# A helical minibinder against an Htaa domain protein

## The starting design and its site

The starting design was a 70-residue minibinder with two helices joined by an acidic linker. Its target was an Htaa domain-containing protein from Sinomonas sp. R1AF57, possibly represented here by a single domain.

Target sequence: MPEGQHLPAFNAAQVSDRGENGEPLDHRAASPEAPVGLIWGVRASFVTYIRSLSDGSIDLTEGAVMSPEGLIRFRFLGTYEGNGGQWLCFGGGARFLGHGGLLEVPLRNLRVHVVGDGATLYTEQSDGSLFPLGAVALPEPSLTEGTLVWDAAPVALDEAGARFFGSHYRPGTGMDPLWLRLPIGR

Starting binder: RRERLKRRLEYLRQVFEEFVEAFDEFMRRNDDDDDDDDDDLDDLLEEFFFFGWFILEELIRLYKELERSL

Backbone model:
């Protein structure tokens, strides 16, 4: 049985409205490198494939950034309650392109919806609707200097997510794990 | 109509040729199979096989459509 039944509950007012939230836990007030957000490599083989193409590109938008290792960070926007659970909201976009447009995967404004002991990853479509990508197995979070951290959460595509990536992945395909870093009280 | 199909077909042929070159380069760089991580290499090889097949299927579809327009 899943161990995630005691995932912390958040709401938007509790996560992001305190002025003192600009401070990490203590004397690390000058440590702006403790990034909040969602960090995800998507799938390393997919990213490497895109980079091997002469016309391949990964276009980062709206504040998303990518590390030299290929990890993409999406900014934390806040949380809210809805549809029987907690929505964790992240901003920014990463568009993967190749083969003259035959390969196009537009990730944008990722959401993680936590209901009970389960979690689902979504991407926002151009019309603002949310499209499910797959299941996220959230481990027990840790609290580090005012930041809740879910470390290396496994991600598995569902049927819709496999189609979103162009149907060359099968449902149940394991993607790269993701990290969530959420501020407490901010 | 037929001109749009011919232009699309010529473009996809070029895409496929560039795919083949990328695949050949990948195979040349990994010719002894003992990279640092065989699982990562297998996953990348799977990406090449799946997408190569996708491009080929599109080429076949366009050739058939062009033949029907004759």
């Amino acid at each position: 049985m899943p161990e995630g039944q005691h995932l912390p509950a958040f709401n938007a007012a509790q996560v992001s409205d305190r002025g003192e939230n600009g401070e990490p836990l203590d004397h690390r007030a000058a440590s702006p490198e403790a990034p909040v957000g969602l960090i995800w490599g998507v799938r390393a083989s997919f990213v490497t494939y895109i980079r091997s193409l002469s016309d391949g590109s990964i276009d980062l938008t709206e504040g998303a950034v990518m590390s030299p290792e290929g990890l993409i960070r999406f900014r934390f926007l806040g949380t809210y309650e809805g549809n029987g659970g907690q929505w964790l909201c992240f901003g920014g976009g990463a568009r993967f392109l190749g083969h003259g447009g035959l390969l196009e995967v537009p990730l944008r404004n990722l959401r993680v919806h936590v209901v009970g002991d389960g979690a689902t990853l979504y991407t926002e479509q151009s019309d603002g609707s949310l499209f499910p990508l797959g299941a996220v197995a959230l481990p027990e979070p840790s609290l580090t200097e005012g930041t809740l951290v879910w470390d290396a959460a496994p991600v598995a595509l569902d049927e819709a997510g496999a189609r979103f990536f162009g149907s060359h992945y099968r449902p149940g395909t394991g993607m790269d794990p993701l990290w969530l870093r959420l501020p407490i009280g901010r | 109509r037929r001109e749009r199909l011919k232009r699309r077909l010529e473009y996809l042929r070029q895409v496929f040729e560039e795919f083949v070159e990328a695949f050949d380069e990948f195979m040349r760089r990994n010719d002894d199979d003992d990279d640092d991580d065989d699982d990562d290499l297998d996953d990348l090889l799977e990406e090449f096989f799946f997408f190569g097949w996708f491009i080929l299927e599109e080429l076949i579809r366009l050739y058939k459509e062009l033949e029907r327009s004759l």

All structures and effects described here came from computational prediction, not from measurement.

The binder's first helix lay along the target's His99, Gly100 and Leu102 and also reached Tyr49 and Ser54. The second helix began with Asp43 and Glu47, both paired with the target's Arg43. It continued with a largely hydrophobic face against the target's Thr48, Tyr49, His99, Leu102, Leu103 and His168. Each mutant was compared with the baseline, meaning the best design up to that point.

## Around the target's Arg43 and adjoining helix

The binder change p.Leu44Ala had a negative predicted effect. Leucine had rested against the target's Thr48 and Tyr49, whereas the alanine mutant could not be placed reliably on the target. A lone methyl group was probably too small to cover this part of the helix.

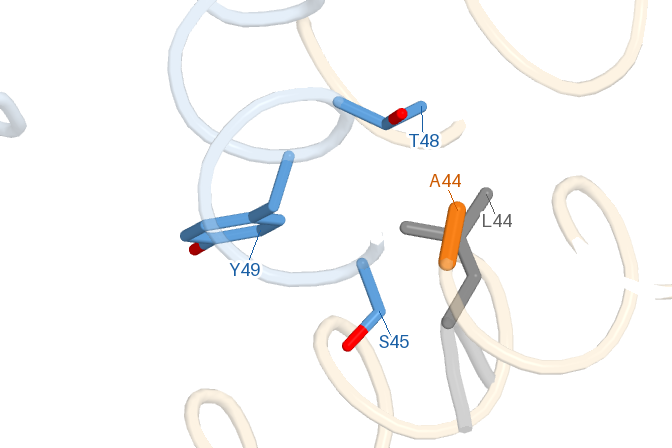
The binder's p.Leu44Ala is shown with the old side chain in gray, the new one in orange, and the target's Ser45, Thr48 and Tyr49 in blue. The close-ups each come from a single predicted structure, whose polar contacts are dashed; a bond that most other predictions lack is treated as absent in the text.

For p.Glu47Asn, the predicted effect was negative. Glutamate had formed a salt bridge with the target's Arg43 and hydrogen bonds to Ser45, His168, Tyr169 and the backbone of Phe46, while also lying against Tyr49. With the shorter, neutral asparagine, the binding arrangement became uncertain. In this background, the design seemed to depend on glutamate's charge or reach.

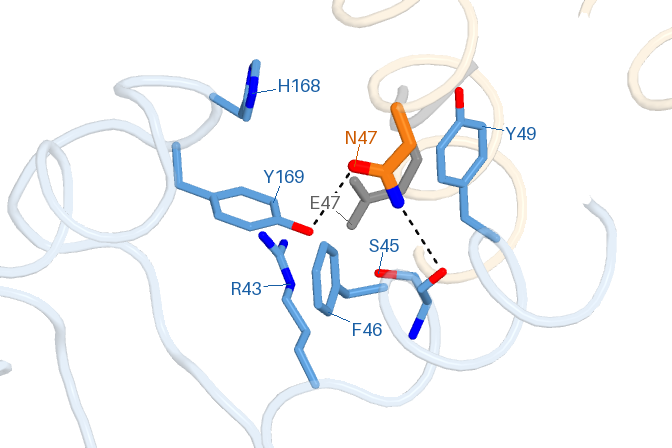
The change p.Glu47Asn is shown near the target's Arg43, Ser45, Tyr49, His168 and Tyr169.

The double mutant p.Glu18Ser/p.Leu44Val had a positive predicted effect and became the baseline. Glu18 had hydrogen-bonded to the target's Ser54, but serine made no lasting contact. Valine kept leucine's contact with the target's Thr48 and met Ser45 in place of Tyr49, while the binder's Phe51 gained contact with His168. A compact, branched side chain may have let the helix settle differently, although neither change could be credited alone.

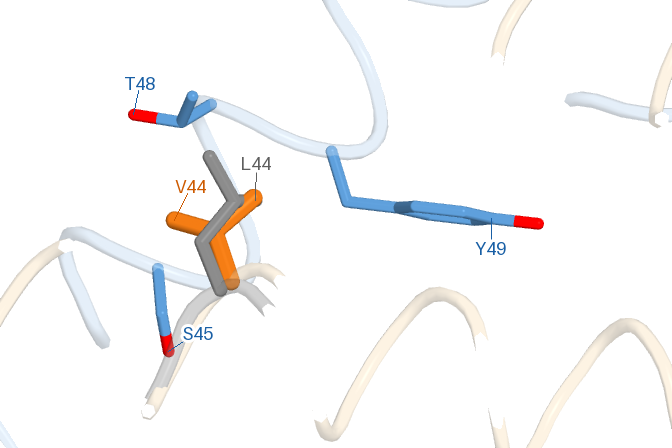
The change p.Leu44Val is shown against the target's Ser45, Thr48 and Tyr49.

With p.Glu47Arg, the predicted effect was strongly negative. Glutamate's salt bridge and hydrogen bonds gave way to a complex with no dependable orientation. Arginine probably brought too much bulk into this polar pocket, along with a positive charge close to the target's Arg43.

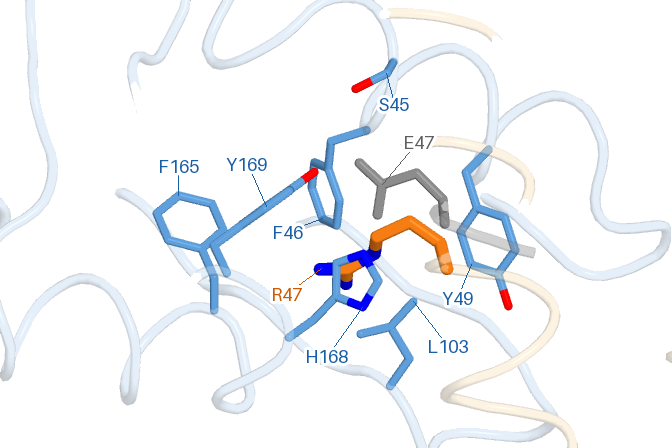
The change p.Glu47Arg is shown among the target's Ser45, Phe46, Tyr49, His168 and Tyr169.

Applied to the baseline containing Ser18 and Val44, p.Glu47Asn had a positive predicted effect and was kept. Asparagine gave up the salt bridge but stayed against the target's Tyr49 and hydrogen-bonded to Ser167 and His168. The binder's Asp43, already paired with Arg43, picked up hydrogen bonds to Ser45 and His168, while Phe51 lost its contact with His168.

Asp43 thus appeared to take over part of glutamate's role. The same change had hurt the starting design, so its value depended on the residues at binder position 18, position 44 or both.

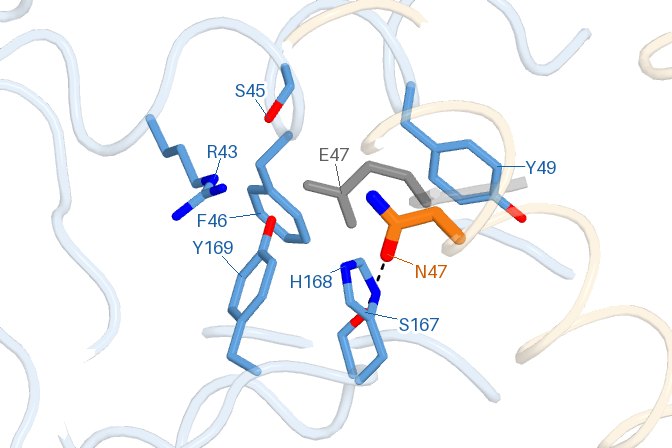
The change p.Glu47Asn is shown with the target's Arg43, Ser45, Tyr49, Ser167, His168 and Tyr169.

## The aromatic face of the second helix

A positive predicted effect followed p.Phe51Tyr, which joined the baseline. Both rings sat among the target's Tyr49, His99, Leu103 and Ser167. The binder's Asn47 lost its hydrogen bond to His168, and Phe50 lost contact with Gly166. Tyrosine's hydroxyl might have suited the partly polar surroundings, but it made no identified hydrogen bond, and the contacts did not explain the gain.

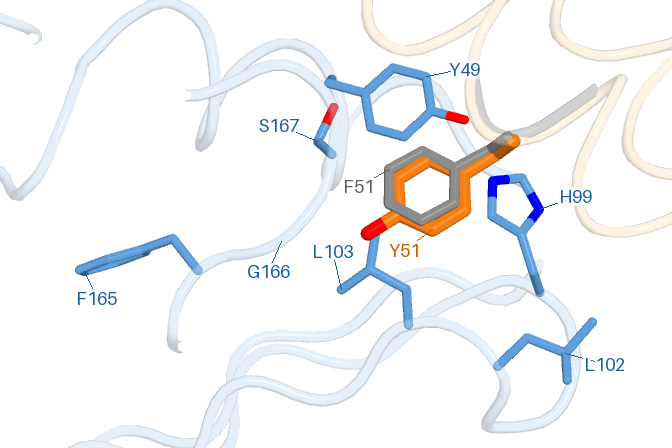
The change p.Phe51Tyr is shown among the target's Tyr49, His99, Leu103 and Ser167.

The predicted effect of p.Phe54Trp was negative. Phenylalanine had lain against the target's Leu102, which tryptophan only grazed. The binder's Asn47 and Phe50 regained their respective contacts with His168 and Gly166, without offsetting the change. The larger ring system may have been a poorer match for the surface around Leu102.

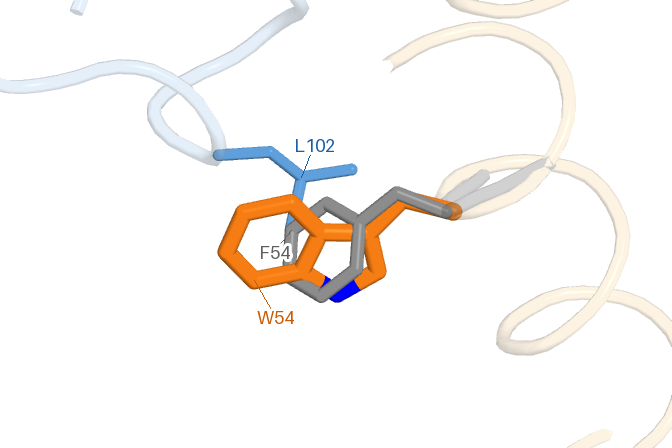
The change p.Phe54Trp is shown beside the target's Leu102.

The mutant p.Tyr51Leu had a strongly negative predicted effect. Tyrosine had linked the target's Tyr49, His99, Leu103 and Ser167, and leucine left the binder without a well-defined position. Since phenylalanine had also made those contacts, the site probably needed a broad, flat ring and not merely a hydrophobic group.

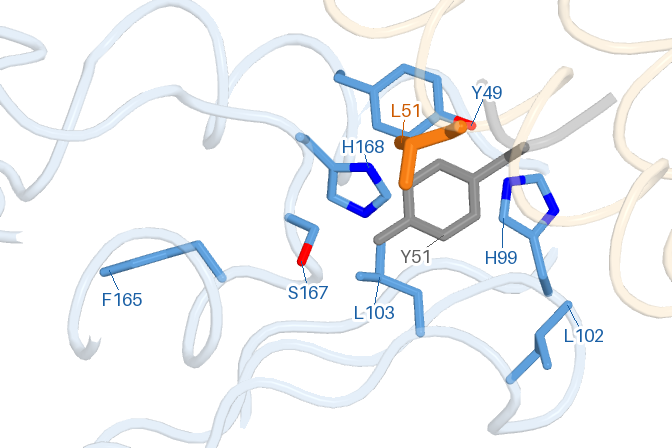
The change p.Tyr51Leu is shown among the target's Tyr49, His99, Leu103 and Ser167.

For p.Phe48Ala, the predicted effect was strongly negative. The binder's phenylalanine had packed against the target's Tyr49, and no trustworthy arrangement emerged without it. Removing the ring probably stripped away hydrophobic cover that helped seat the second helix.

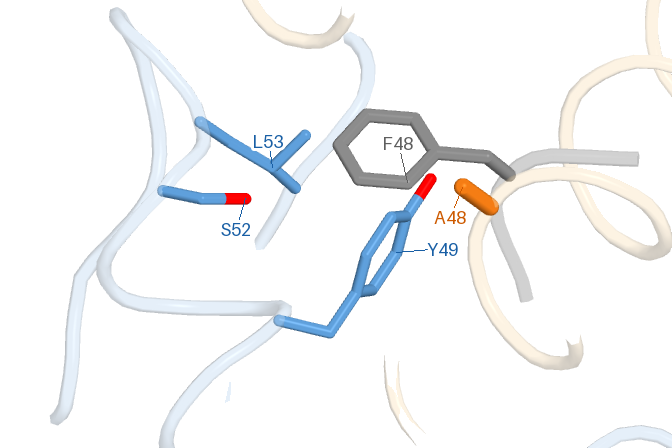
The change p.Phe48Ala is shown near the target's Tyr49, Ser52 and Leu53.

## Along the target's helix and flanking loops

The change p.Ala22Asp had a positive predicted effect and was carried forward. Alanine had touched only the target's Leu53. Aspartate kept that contact and hydrogen-bonded to both the side chain and backbone of Ser54, while the binder's Phe48 also came against Leu53. A short carboxylate suited a loop offering hydroxyl and backbone partners, and it probably restored an attachment that Glu18 had once provided.

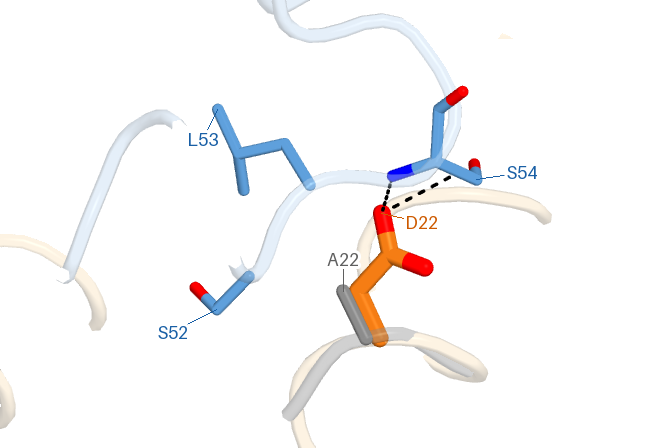
The change p.Ala22Asp is shown beside the target's Ser52, Leu53 and Ser54.

With p.Val44Ala, the predicted effect was strongly negative. By this stage valine contacted the target's Ser45, Thr48 and Tyr49, whereas alanine merely brushed Tyr49. Alanine had now fared poorly in two backgrounds, suggesting that this position needed more nonpolar bulk than it could supply.

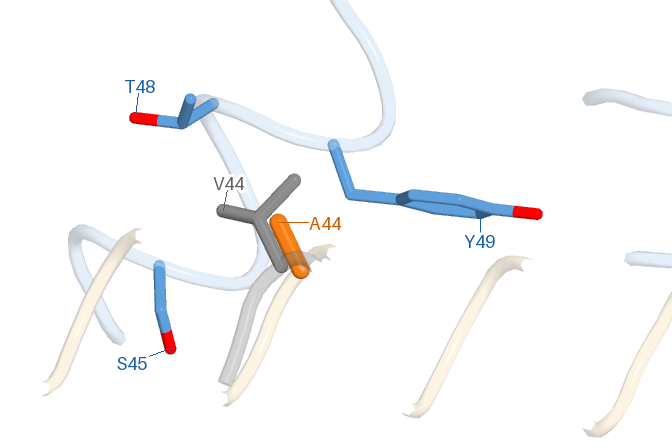
The change p.Val44Ala is shown against the target's Ser45, Thr48 and Tyr49.

The predicted effect of p.Tyr11His was essentially neutral, and the baseline kept tyrosine. Tyr11 had rested on the target's Gly100, which the smaller histidine hardly reached. That contact therefore seemed to contribute little.

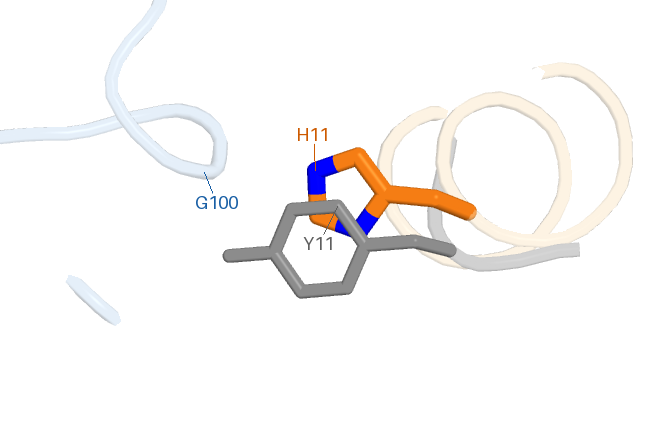
The change p.Tyr11His is shown next to the target's Gly100.

## The length of the second helix

Together, p.Tyr51Phe/p.Phe54Trp had a negative predicted effect. Phe51 retained tyrosine's partners, and Trp54 lay against the target's Leu102 as phenylalanine had. The binder's Asn47 exchanged a hydrogen bond to Tyr169 for one to His168, and Phe50 gained contacts with Gly166 and His168. These shifts did not account for the decline. It agreed with the earlier single-change preferences for Tyr51 and Phe54, but could not be divided between them.

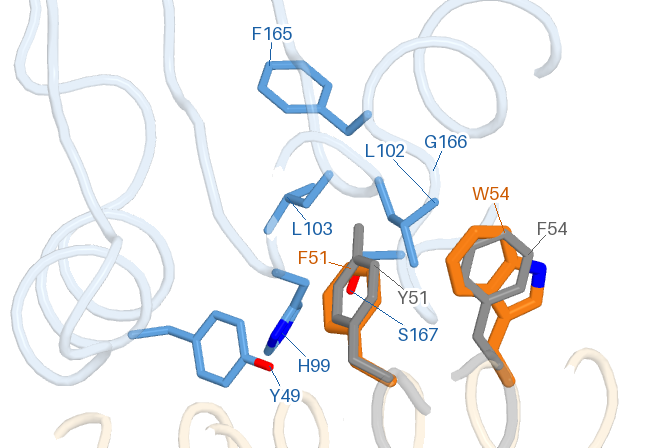
The changes p.Tyr51Phe/p.Phe54Trp are shown with the target's Tyr49, His99, Leu102, Leu103 and Ser167.

The change p.Asp43Glu made no clear predicted difference and was not adopted. Glutamate preserved the salt bridge to the target's Arg43 and the hydrogen bond to His168. It still touched Ser45 but no longer hydrogen-bonded to it. Either acid apparently could serve here, despite the difference in length.

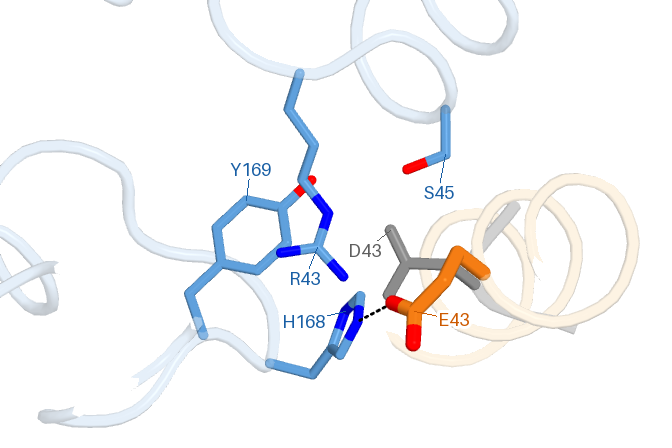
The change p.Asp43Glu is shown with the target's Arg43, Ser45, His168 and Tyr169.

A strongly negative predicted effect came with p.Phe48Arg. Phenylalanine had covered the target's Tyr49 and Leu53. Arginine kept Tyr49 and added a hydrogen bond to Ser52 but lost Leu53, and the binder's Val44 lost contact with Ser45. Taken with the alanine mutant, this suggested a need for a large nonpolar surface that a flexible, charged side chain could not replace.

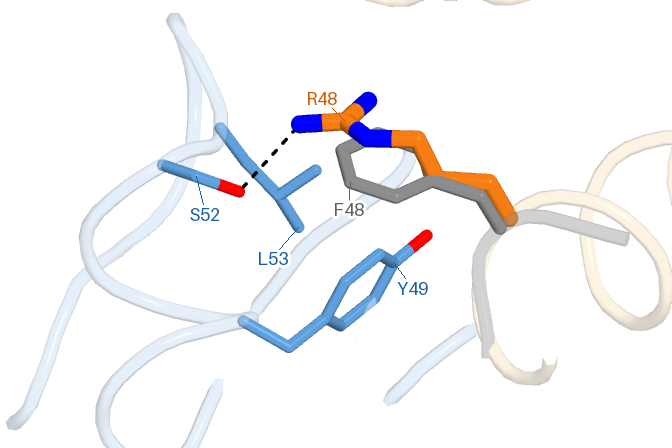
The change p.Phe48Arg is shown near the target's Tyr49, Ser52 and Leu53.

## The resulting design and the target's preferences

The best design carried p.Glu18Ser/p.Ala22Asp/p.Leu44Val/p.Glu47Asn/p.Phe51Tyr. It was predicted to be far better than the start, with a confidently modelled interface.

Final binder: RRERLKRRLEYLRQVFESFVEDFDEFMRRNDDDDDDDDDDLDDVLENFFFYGWFILEELIRLYKELERSL

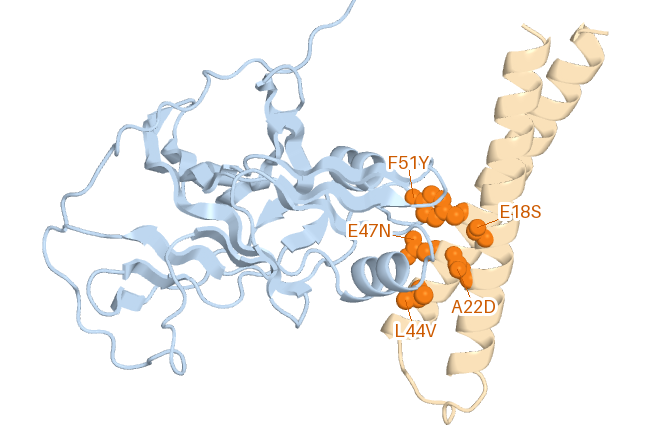
The final complex is shown with the target in pale blue, the binder in pale orange, and side chains differing from the start as orange spheres.

The predictions favored a hydrophobic core around the target's Tyr49. Binder position 44 needed a branched nonpolar side chain, position 48 a phenylalanine reaching Leu53, and position 51 an aromatic ring, preferably tyrosine, reaching His99 and Leu103. Phenylalanine was preferred at binder position 54, over the target's Leu102. The binder's Leu12, Val15, Phe19 and Ile55 also covered the His99 and Leu102 region but were never varied, while Tyr11 tolerated histidine.

Around this core, the predictions favored aspartate at binder position 22 for the target's Ser54, and either acid at position 43 for Arg43. Asparagine was preferred at position 47 only once Ser18 and Val44 were present. They disfavored alanine at binder positions 44 and 48, arginine at 47 and 48, leucine at 51 and tryptophan at 54.